# Side-chain swaps in a minibinder against an Xre/MbcA/ParS-like antitoxin

The target was the antitoxin Xre/MbcA/ParS-like toxin-binding domain-containing protein from Gammaproteobacteria.

Target sequence: MGMLHEKLGLPKGHYYLHVAVLAGLPASLVSDLASELERSPAQIAEWITVSPGSAVMSIQAGEVFCRLIETLDALLELHEGDLGGTLRWLTTPNVVLSNEAPVELLVTEFGTRAVRQAIRAIEYGLPV

Starting binder: SKYERAIEFVREAAEEAKRGPINLESVNRLIRRFKELVNSEDFSEEEKRSLLRQFRLKVGQNPEELLSLVERLERLQ

Structure prediction before any mutation:
Amino acid sequence: MGMLHEKLGLPKGHYYLHVAVLAGLPASLVSDLASELERSPAQIAEWITVSPGSAVMSIQAGEVFCRLIETLDALLELHEGDLGGTLRWLTTPNVVLSNEAPVELLVTEFGTRAVRQAIRAIEYGLPV
Amino acid sequence: SKYERAIEFVREAAEEAKRGPINLESVNRLIRRFKELVNSEDFSEEEKRSLLRQFRLKVGQNPEELLSLVERLERLQ
């Protein structure tokens, strides 16, 4: 379990996270994450494509939110807690990802797998 | 200082990226060469891991990210 996952109080385990996403994650988690990242809630909402004003996230937004948390936790570990470096990597186009910013790929499961693969390549010293 | 050759390598990698779009083949080549250079210098194992990770994080992005690594390494020497 990653640091942000625990700080945001997300359930442990894929089944329970699935149940929580189906029930609708609280929209207040967007503000909680924004506080942790020292960013605006509007920026986080844009990344997960959530409409402001709703009390809960759609299933779609909740899935992207969880992928974002997992990705951020992995990047924070690689950056040794450097939040600025983590966020720059997440938002800067990367040749490994066809010159797209990694955050933009999280809207789909396949894009998230590509980002995860790039992170694992750095982590384990694999060819890209 | 032991960082001098690493700094020169990262700066040259940034210049290569400025001259034209780099591709995956170039990224992999640069990583391999940087790893060889780092392993040939008198770095601790912890220093080697940190240098390689920092280079891998930046080499696929814009040249300004590589130049930021240069600045970081210059502060360490």

All structures and binding effects here were computed, not measured, and may be mistaken.

## Round 1: p.Ser68Arg

Ser68, on the binder's fourth helix, had no lasting contact with the target. With arginine there, computed binding went up, and the variant became the incumbent, the design to beat.

Arg68 lay against target Arg88 despite their like charges. Elsewhere, binder Asn28 lost its contacts with target Val128, and binder Arg53 its salt bridge to target Glu80. The added packing may have outweighed these costs.

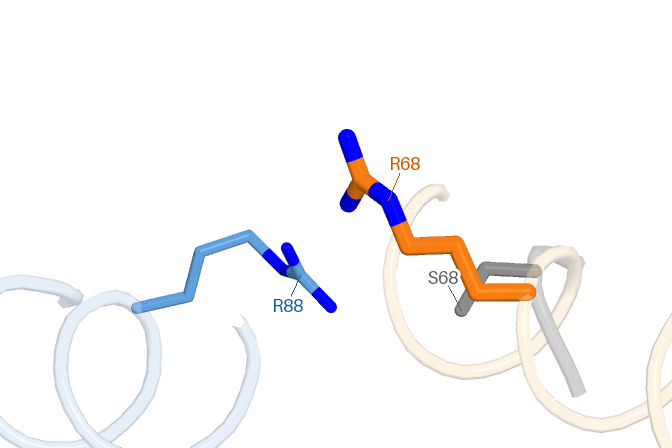
The p.Ser68Arg swap beside target Arg88, with the old side chain gray, the new one orange and the target blue. Throughout, dashed lines are the polar contacts of just the one model drawn; the discussion ignores those that don't recur across predictions.

## Round 2: p.Ile22Leu

Binder loop residue Ile22 only grazed target Val95. Leucine was computed to be favorable and was carried forward.

Its own contact was just as faint. Binder Asn28 regained its hold on target Val128 and binder Arg53 hydrogen-bonded to the backbone of target Leu78, while binder Arg56 and Gln61 lost bonds to the target backbone. A small shift in docking may explain the gain.

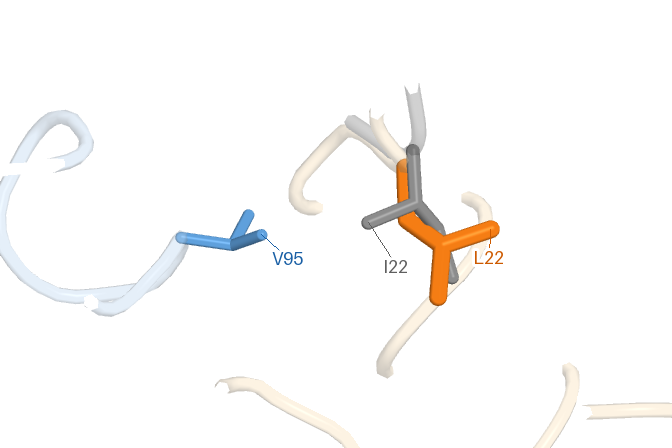
The p.Ile22Leu swap next to target Val95.

## Round 3: p.Gln61Asn

Gln61, on the binder's third helix, rested against target Trp89 and Thr92. By the model, the shorter amide made the design less likely to bind, so the incumbent stayed.

Asn61 reached only Thr92, and binder Arg53 moved from target Glu80 toward Ile122 and Glu123. Position 61 probably needed enough length to reach the tryptophan.

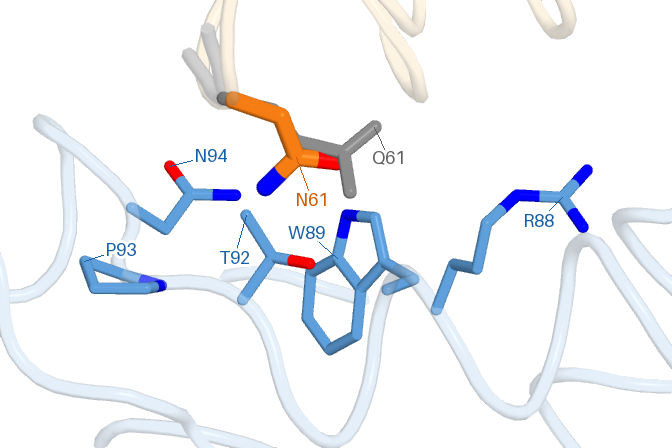
The p.Gln61Asn swap near target Arg88, Trp89 and Thr92.

## Round 4: p.Asn23Ile, p.Arg56Val and p.Arg72Lys

In the binder, loop residue Asn23 brushed target Val95, third-helix Arg56 lay against target Ile122 and Gly125, and fourth-helix Arg72 formed a salt bridge with target Glu80. Computed binding went down, and the set was dropped.

Ile23 remained peripheral, Val56 kept only Ile122, and Lys72 had no regular partner. Binder Arg53 also lost its bridge to Glu80. Losing both bridges plausibly hurt, though no single swap could be blamed.

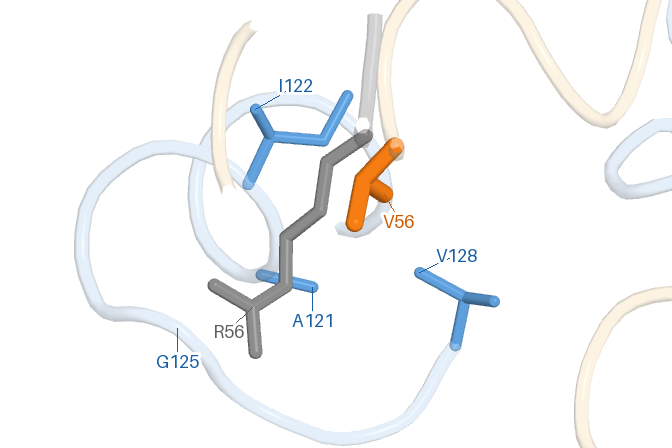
The p.Arg56Val swap with target Ala121, Ile122, Gly125 and Val128.

## Round 5: p.Leu57Tyr, p.Gly60Arg and p.Glu65Met

On the binder's third helix, Leu57 nestled among target Leu78, His79 and Ile122 and hydrogen-bonded through its backbone to target Trp89, while Gly60 shared a backbone hydrogen bond with target Val95. Fourth-helix Glu65 formed a salt bridge with target Arg88. The combination was computed to be strongly unfavorable and was discarded.

The model could not place this binder reliably. Crowding at positions 57 and 60 and removal of the negative charge were all possible causes.

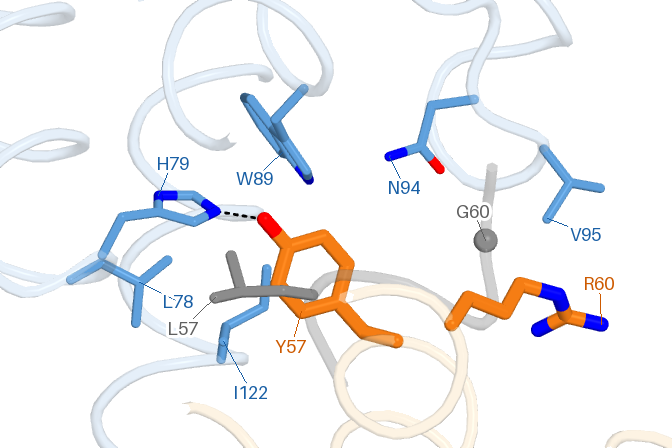
The p.Leu57Tyr and p.Gly60Arg swaps among target Leu78, His79, Trp89, Val95 and Ile122.

## Round 6: p.Glu74Arg

Glu74, on the binder's fourth helix, had no persistent target contact. Reversing its charge left computed binding about the same, and the incumbent stood. Arg74 found no partner either, which probably explained the indifference.

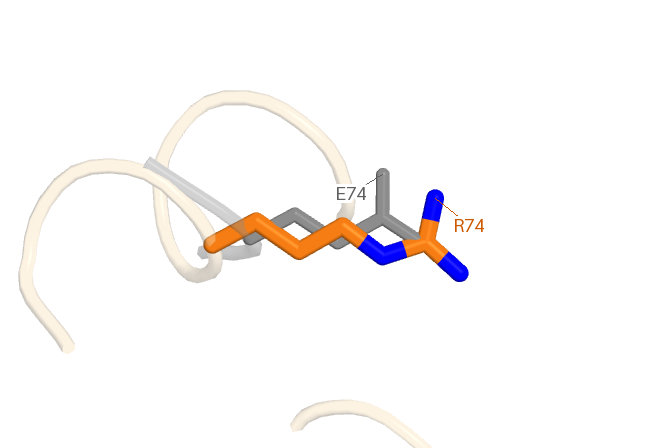
The p.Glu74Arg swap, with no target residue near enough to draw.

## Round 7: p.Asn23Phe

Asn23, in the binder loop, made only glancing contact with target Val95. Phenylalanine sent computed binding sharply down and was not kept.

Phe23 was equally marginal. Binder Leu24 and Val27 came away from Val95 and binder Arg53 lost its bond to target Leu78, although binder Gln61 recovered bonds to the target backbone. The ring may have disturbed its neighbors, but its own contacts did not explain so large a drop.

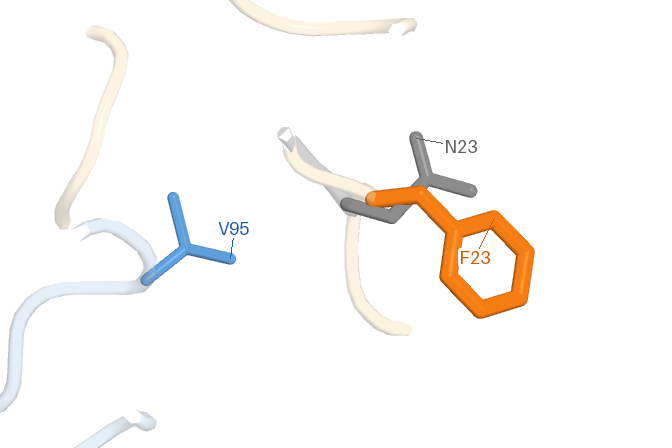
The p.Asn23Phe swap beside target Val95.

## Round 8: p.Asn23Ile, p.Gln61Met and p.Glu74Arg

Binder Asn23 skimmed target Val95, binder Gln61 leaned on target Trp89 and Thr92, and binder Glu74 lay outside the interface. This variant was more likely to bind, by the model, and all three swaps entered the incumbent.

Met61 kept both partners and added target Arg88, whereas Ile23 and Arg74 gained nothing. A flexible, nonpolar methionine could suit the tryptophan ring and the arginine's hydrocarbon stem. Since p.Glu74Arg alone had been neutral, the other two swaps were likelier contributors, but neither was tested alone.

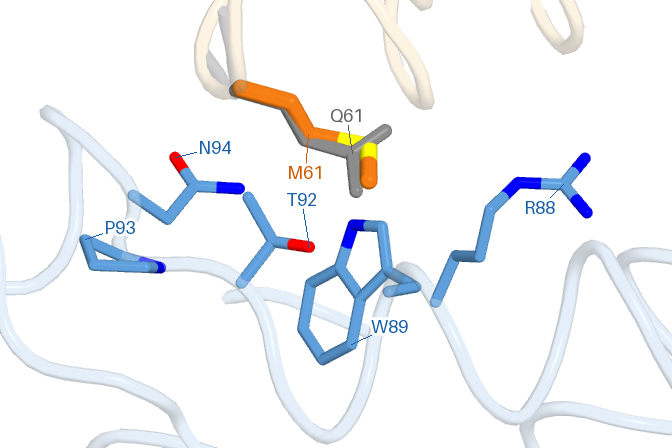
The p.Gln61Met swap with target Arg88, Trp89 and Thr92.

## Round 9: p.Leu24Thr, p.Gly60Leu and p.Glu65Trp

Leu24, on the binder's second helix, sat against target Val96 and Val128. Binder Gly60 bonded to the backbone of target Val95, and binder Glu65 paired with target Arg88. Computed binding fell steeply, leaving the incumbent in place.

No dependable complex emerged. Reduced hydrophobic contact, bulk at position 60 or the missing salt bridge might each have contributed.

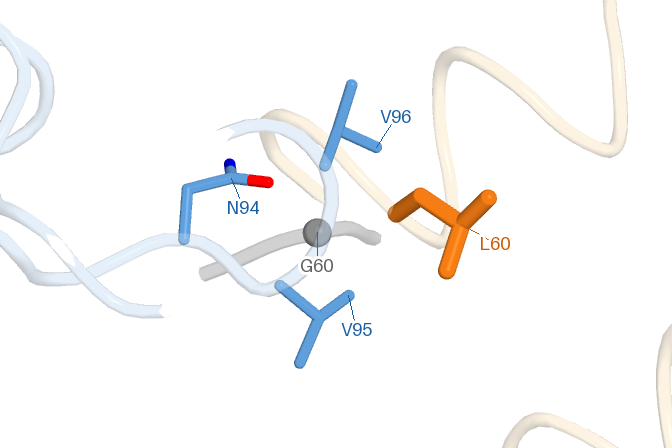
The p.Gly60Leu swap near target Asn94, Val95 and Val96.

## Round 10: p.Asn28Ala

Asn28, on the binder's second helix, touched target Val128 and hydrogen-bonded to its backbone. The model rated the alanine variant far less likely to bind, and it was rejected.

Its placement was too uncertain to read contacts from. Alanine's side chain cannot form a hydrogen bond, so it may have released an anchor at the target's C-terminus.

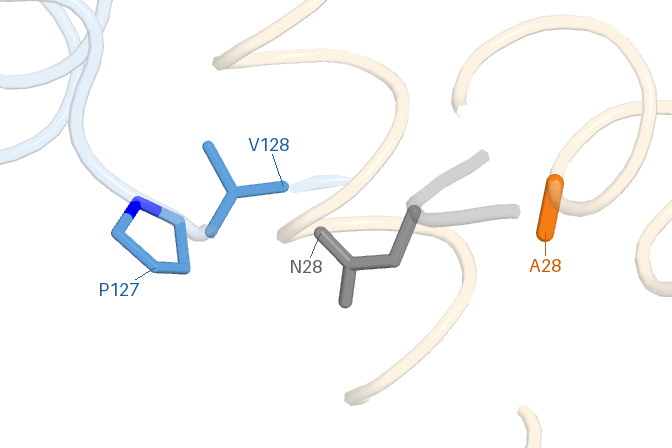
The p.Asn28Ala swap overlaid on the earlier design's pose, near target Pro127 and Val128.

## Round 11: p.Leu22Glu, p.Leu24Met and p.Arg72His

Binder Leu22 and Arg72 lightly touched target Val95 and Glu80, respectively, while binder Leu24 contacted target Val96 and Val128. Together the swaps were computed to be highly unfavorable, and none was retained.

Glu22 and His72 made no stable contacts, Met24 kept both valines, and binder Val27 slipped off target Val95. A charge beside this hydrophobic patch may have been costly, but the effects could not be separated.

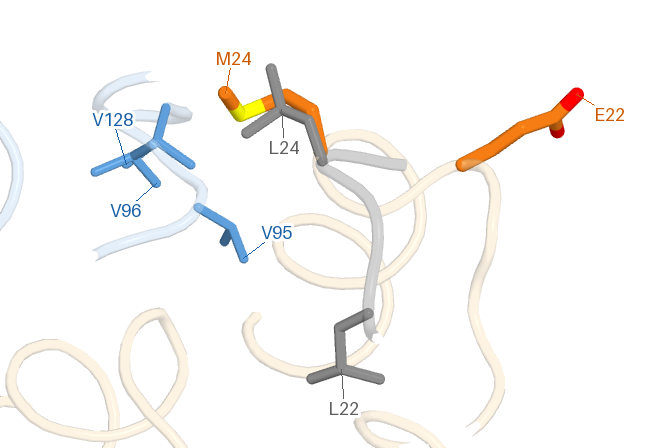
The p.Leu24Met and p.Leu22Glu swaps with target Val95, Val96 and Val128.

## Round 12: p.Arg53Lys

Arg53, on the binder's third helix, lay against target Leu78 and Glu80, with a hydrogen bond to the former's backbone and a salt bridge to the latter. Computed binding was essentially unchanged with lysine, so the incumbent kept arginine.

Lys53 preserved everything except the packing against Glu80. Either long, positive side chain apparently sufficed.

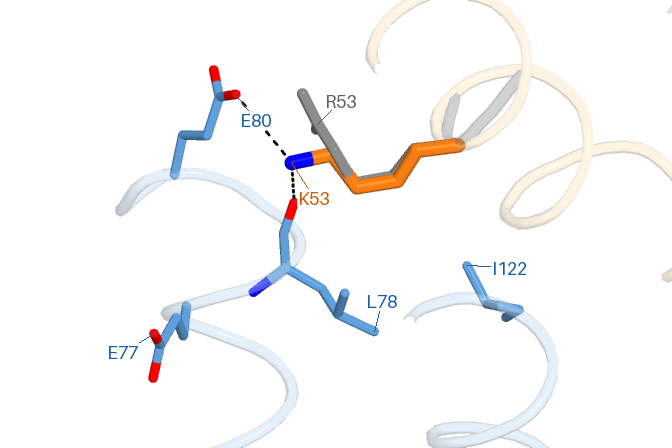
The p.Arg53Lys swap near target Leu78 and Glu80.

## Round 13: p.Asn28Val

Binder Asn28, with its hydrogen bond to the backbone of target Val128, was this time replaced by valine. Computed binding went far down, and asparagine stayed.

The model settled on no trustworthy arrangement. Valine is close to asparagine in size but, like alanine, lacks the amide, which suggested that hydrogen bonding mattered more than filling space.

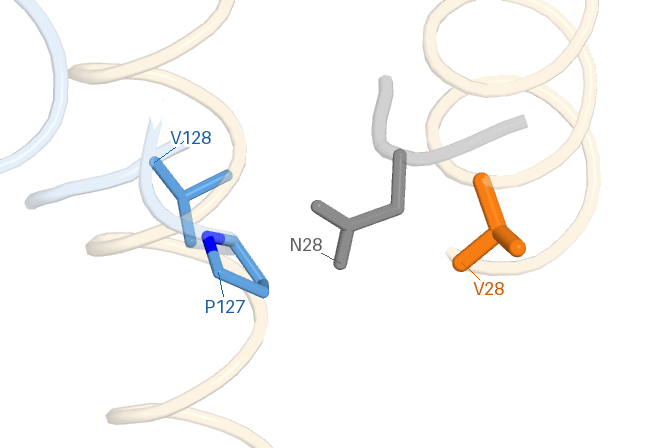
The p.Asn28Val swap overlaid on the earlier design's pose, beside target Pro127 and Val128.

## Round 14: p.Met61Trp

Binder Met61 lay across target Arg88, Trp89 and Thr92. Tryptophan made the design much less likely to bind, by the model, and was set aside.

Trp61 kept those partners and added target Asn94, but binder Val27 lost target Val95 and binder Arg53 lost its bond to target Leu78. The rigid ring may have gained local contact at the expense of the wider fit.

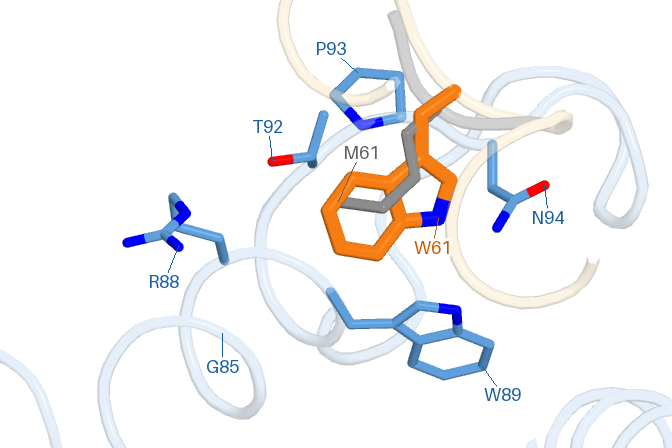
The p.Met61Trp swap among target Arg88, Trp89, Thr92 and Asn94.

## Round 15: p.Arg56Glu, p.Lys58Glu and p.Gly60Asn

Along the binder's third helix, Arg56 contacted target Ile122 and Gly125 and bonded to the backbone of target Leu126. Its neighbor Lys58 sat near like-charged target Arg88, and binder Gly60 bonded to target Val95. The trio was computed to be very unfavorable, and the incumbent held.

Glu56 retained only Ile122, and Glu58 formed no lasting bridge to Arg88. Asn60 kept the backbone bond and pressed against target Val95 and Val96, while binder Met61 lost Arg88. Losing the reach and hydrogen bond of Arg56 was one plausible cause among several.

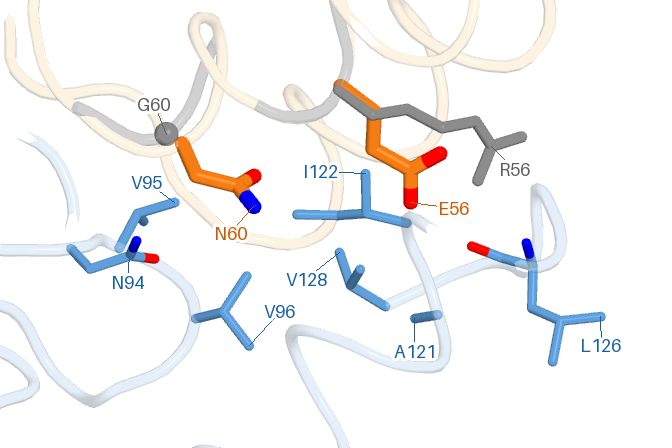
The p.Arg56Glu and p.Gly60Asn swaps with target Val95, Val96, Ile122 and Leu126.

## Round 16: p.Asn28Ala, p.Gln54Lys and p.Arg56Glu

Binder Asn28 and Arg56 bonded to the target backbone at Val128 and Leu126, respectively, while Gln54, on the binder's third helix, had no consistent partner. Computed binding dropped heavily, and the swaps were not adopted.

The complex could not be modelled with confidence. Because p.Asn28Ala had done similar damage alone, it may have been enough here, leaving the other swaps' roles unknown.

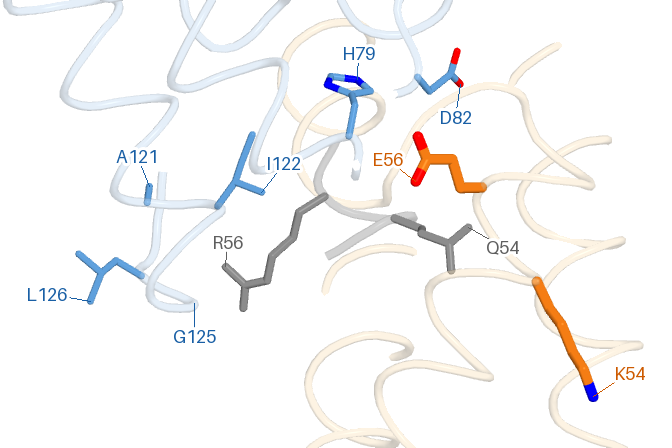
The p.Arg56Glu and p.Gln54Lys swaps overlaid on the earlier design's pose, near target His79, Ile122, Gly125 and Leu126.

## The resulting design and what this target wants

The best design overall came from round 8 and carried p.Ile22Leu, p.Asn23Ile, p.Gln61Met, p.Ser68Arg and p.Glu74Arg. Its computed binding was far above that of the start, and its interface was predicted with confidence.

Final binder: SKYERAIEFVREAAEEAKRGPLILESVNRLIRRFKELVNSEDFSEEEKRSLLRQFRLKVGMNPEELLRLVERLRRLQ

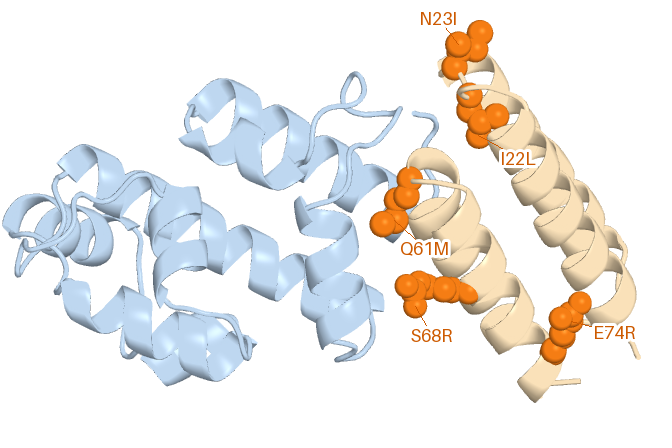
The whole final complex, with the target pale blue, the binder pale orange and side chains that differ from the start as orange spheres.

The predictions favored a binder that held the target's C-terminal backbone through hydrogen bonds from Asn28 and Arg56, with the clearest evidence for Asn28. They also favored a long, flexible residue at binder position 61 against target Trp89, and accepted arginine or lysine at position 53 opposite target Glu80.

Other parts of the modelled interface were never varied singly. Binder Leu24 and Val27 covered target Val95, Val96 and Val128, and binder Leu57 fitted among target Leu78, His79 and Ile122. Binder Gly60 met the backbone of Val95, while binder Glu65 paired with target Arg88, alongside the packing from binder Arg68.

The predictions argued against removing the amide at binder position 28, placing short asparagine or bulky tryptophan at 61, and putting phenylalanine at 23. Every combination that replaced binder Leu24, Arg56, Leu57, Gly60 or Glu65 also lowered computed binding, so those residues looked safest left alone.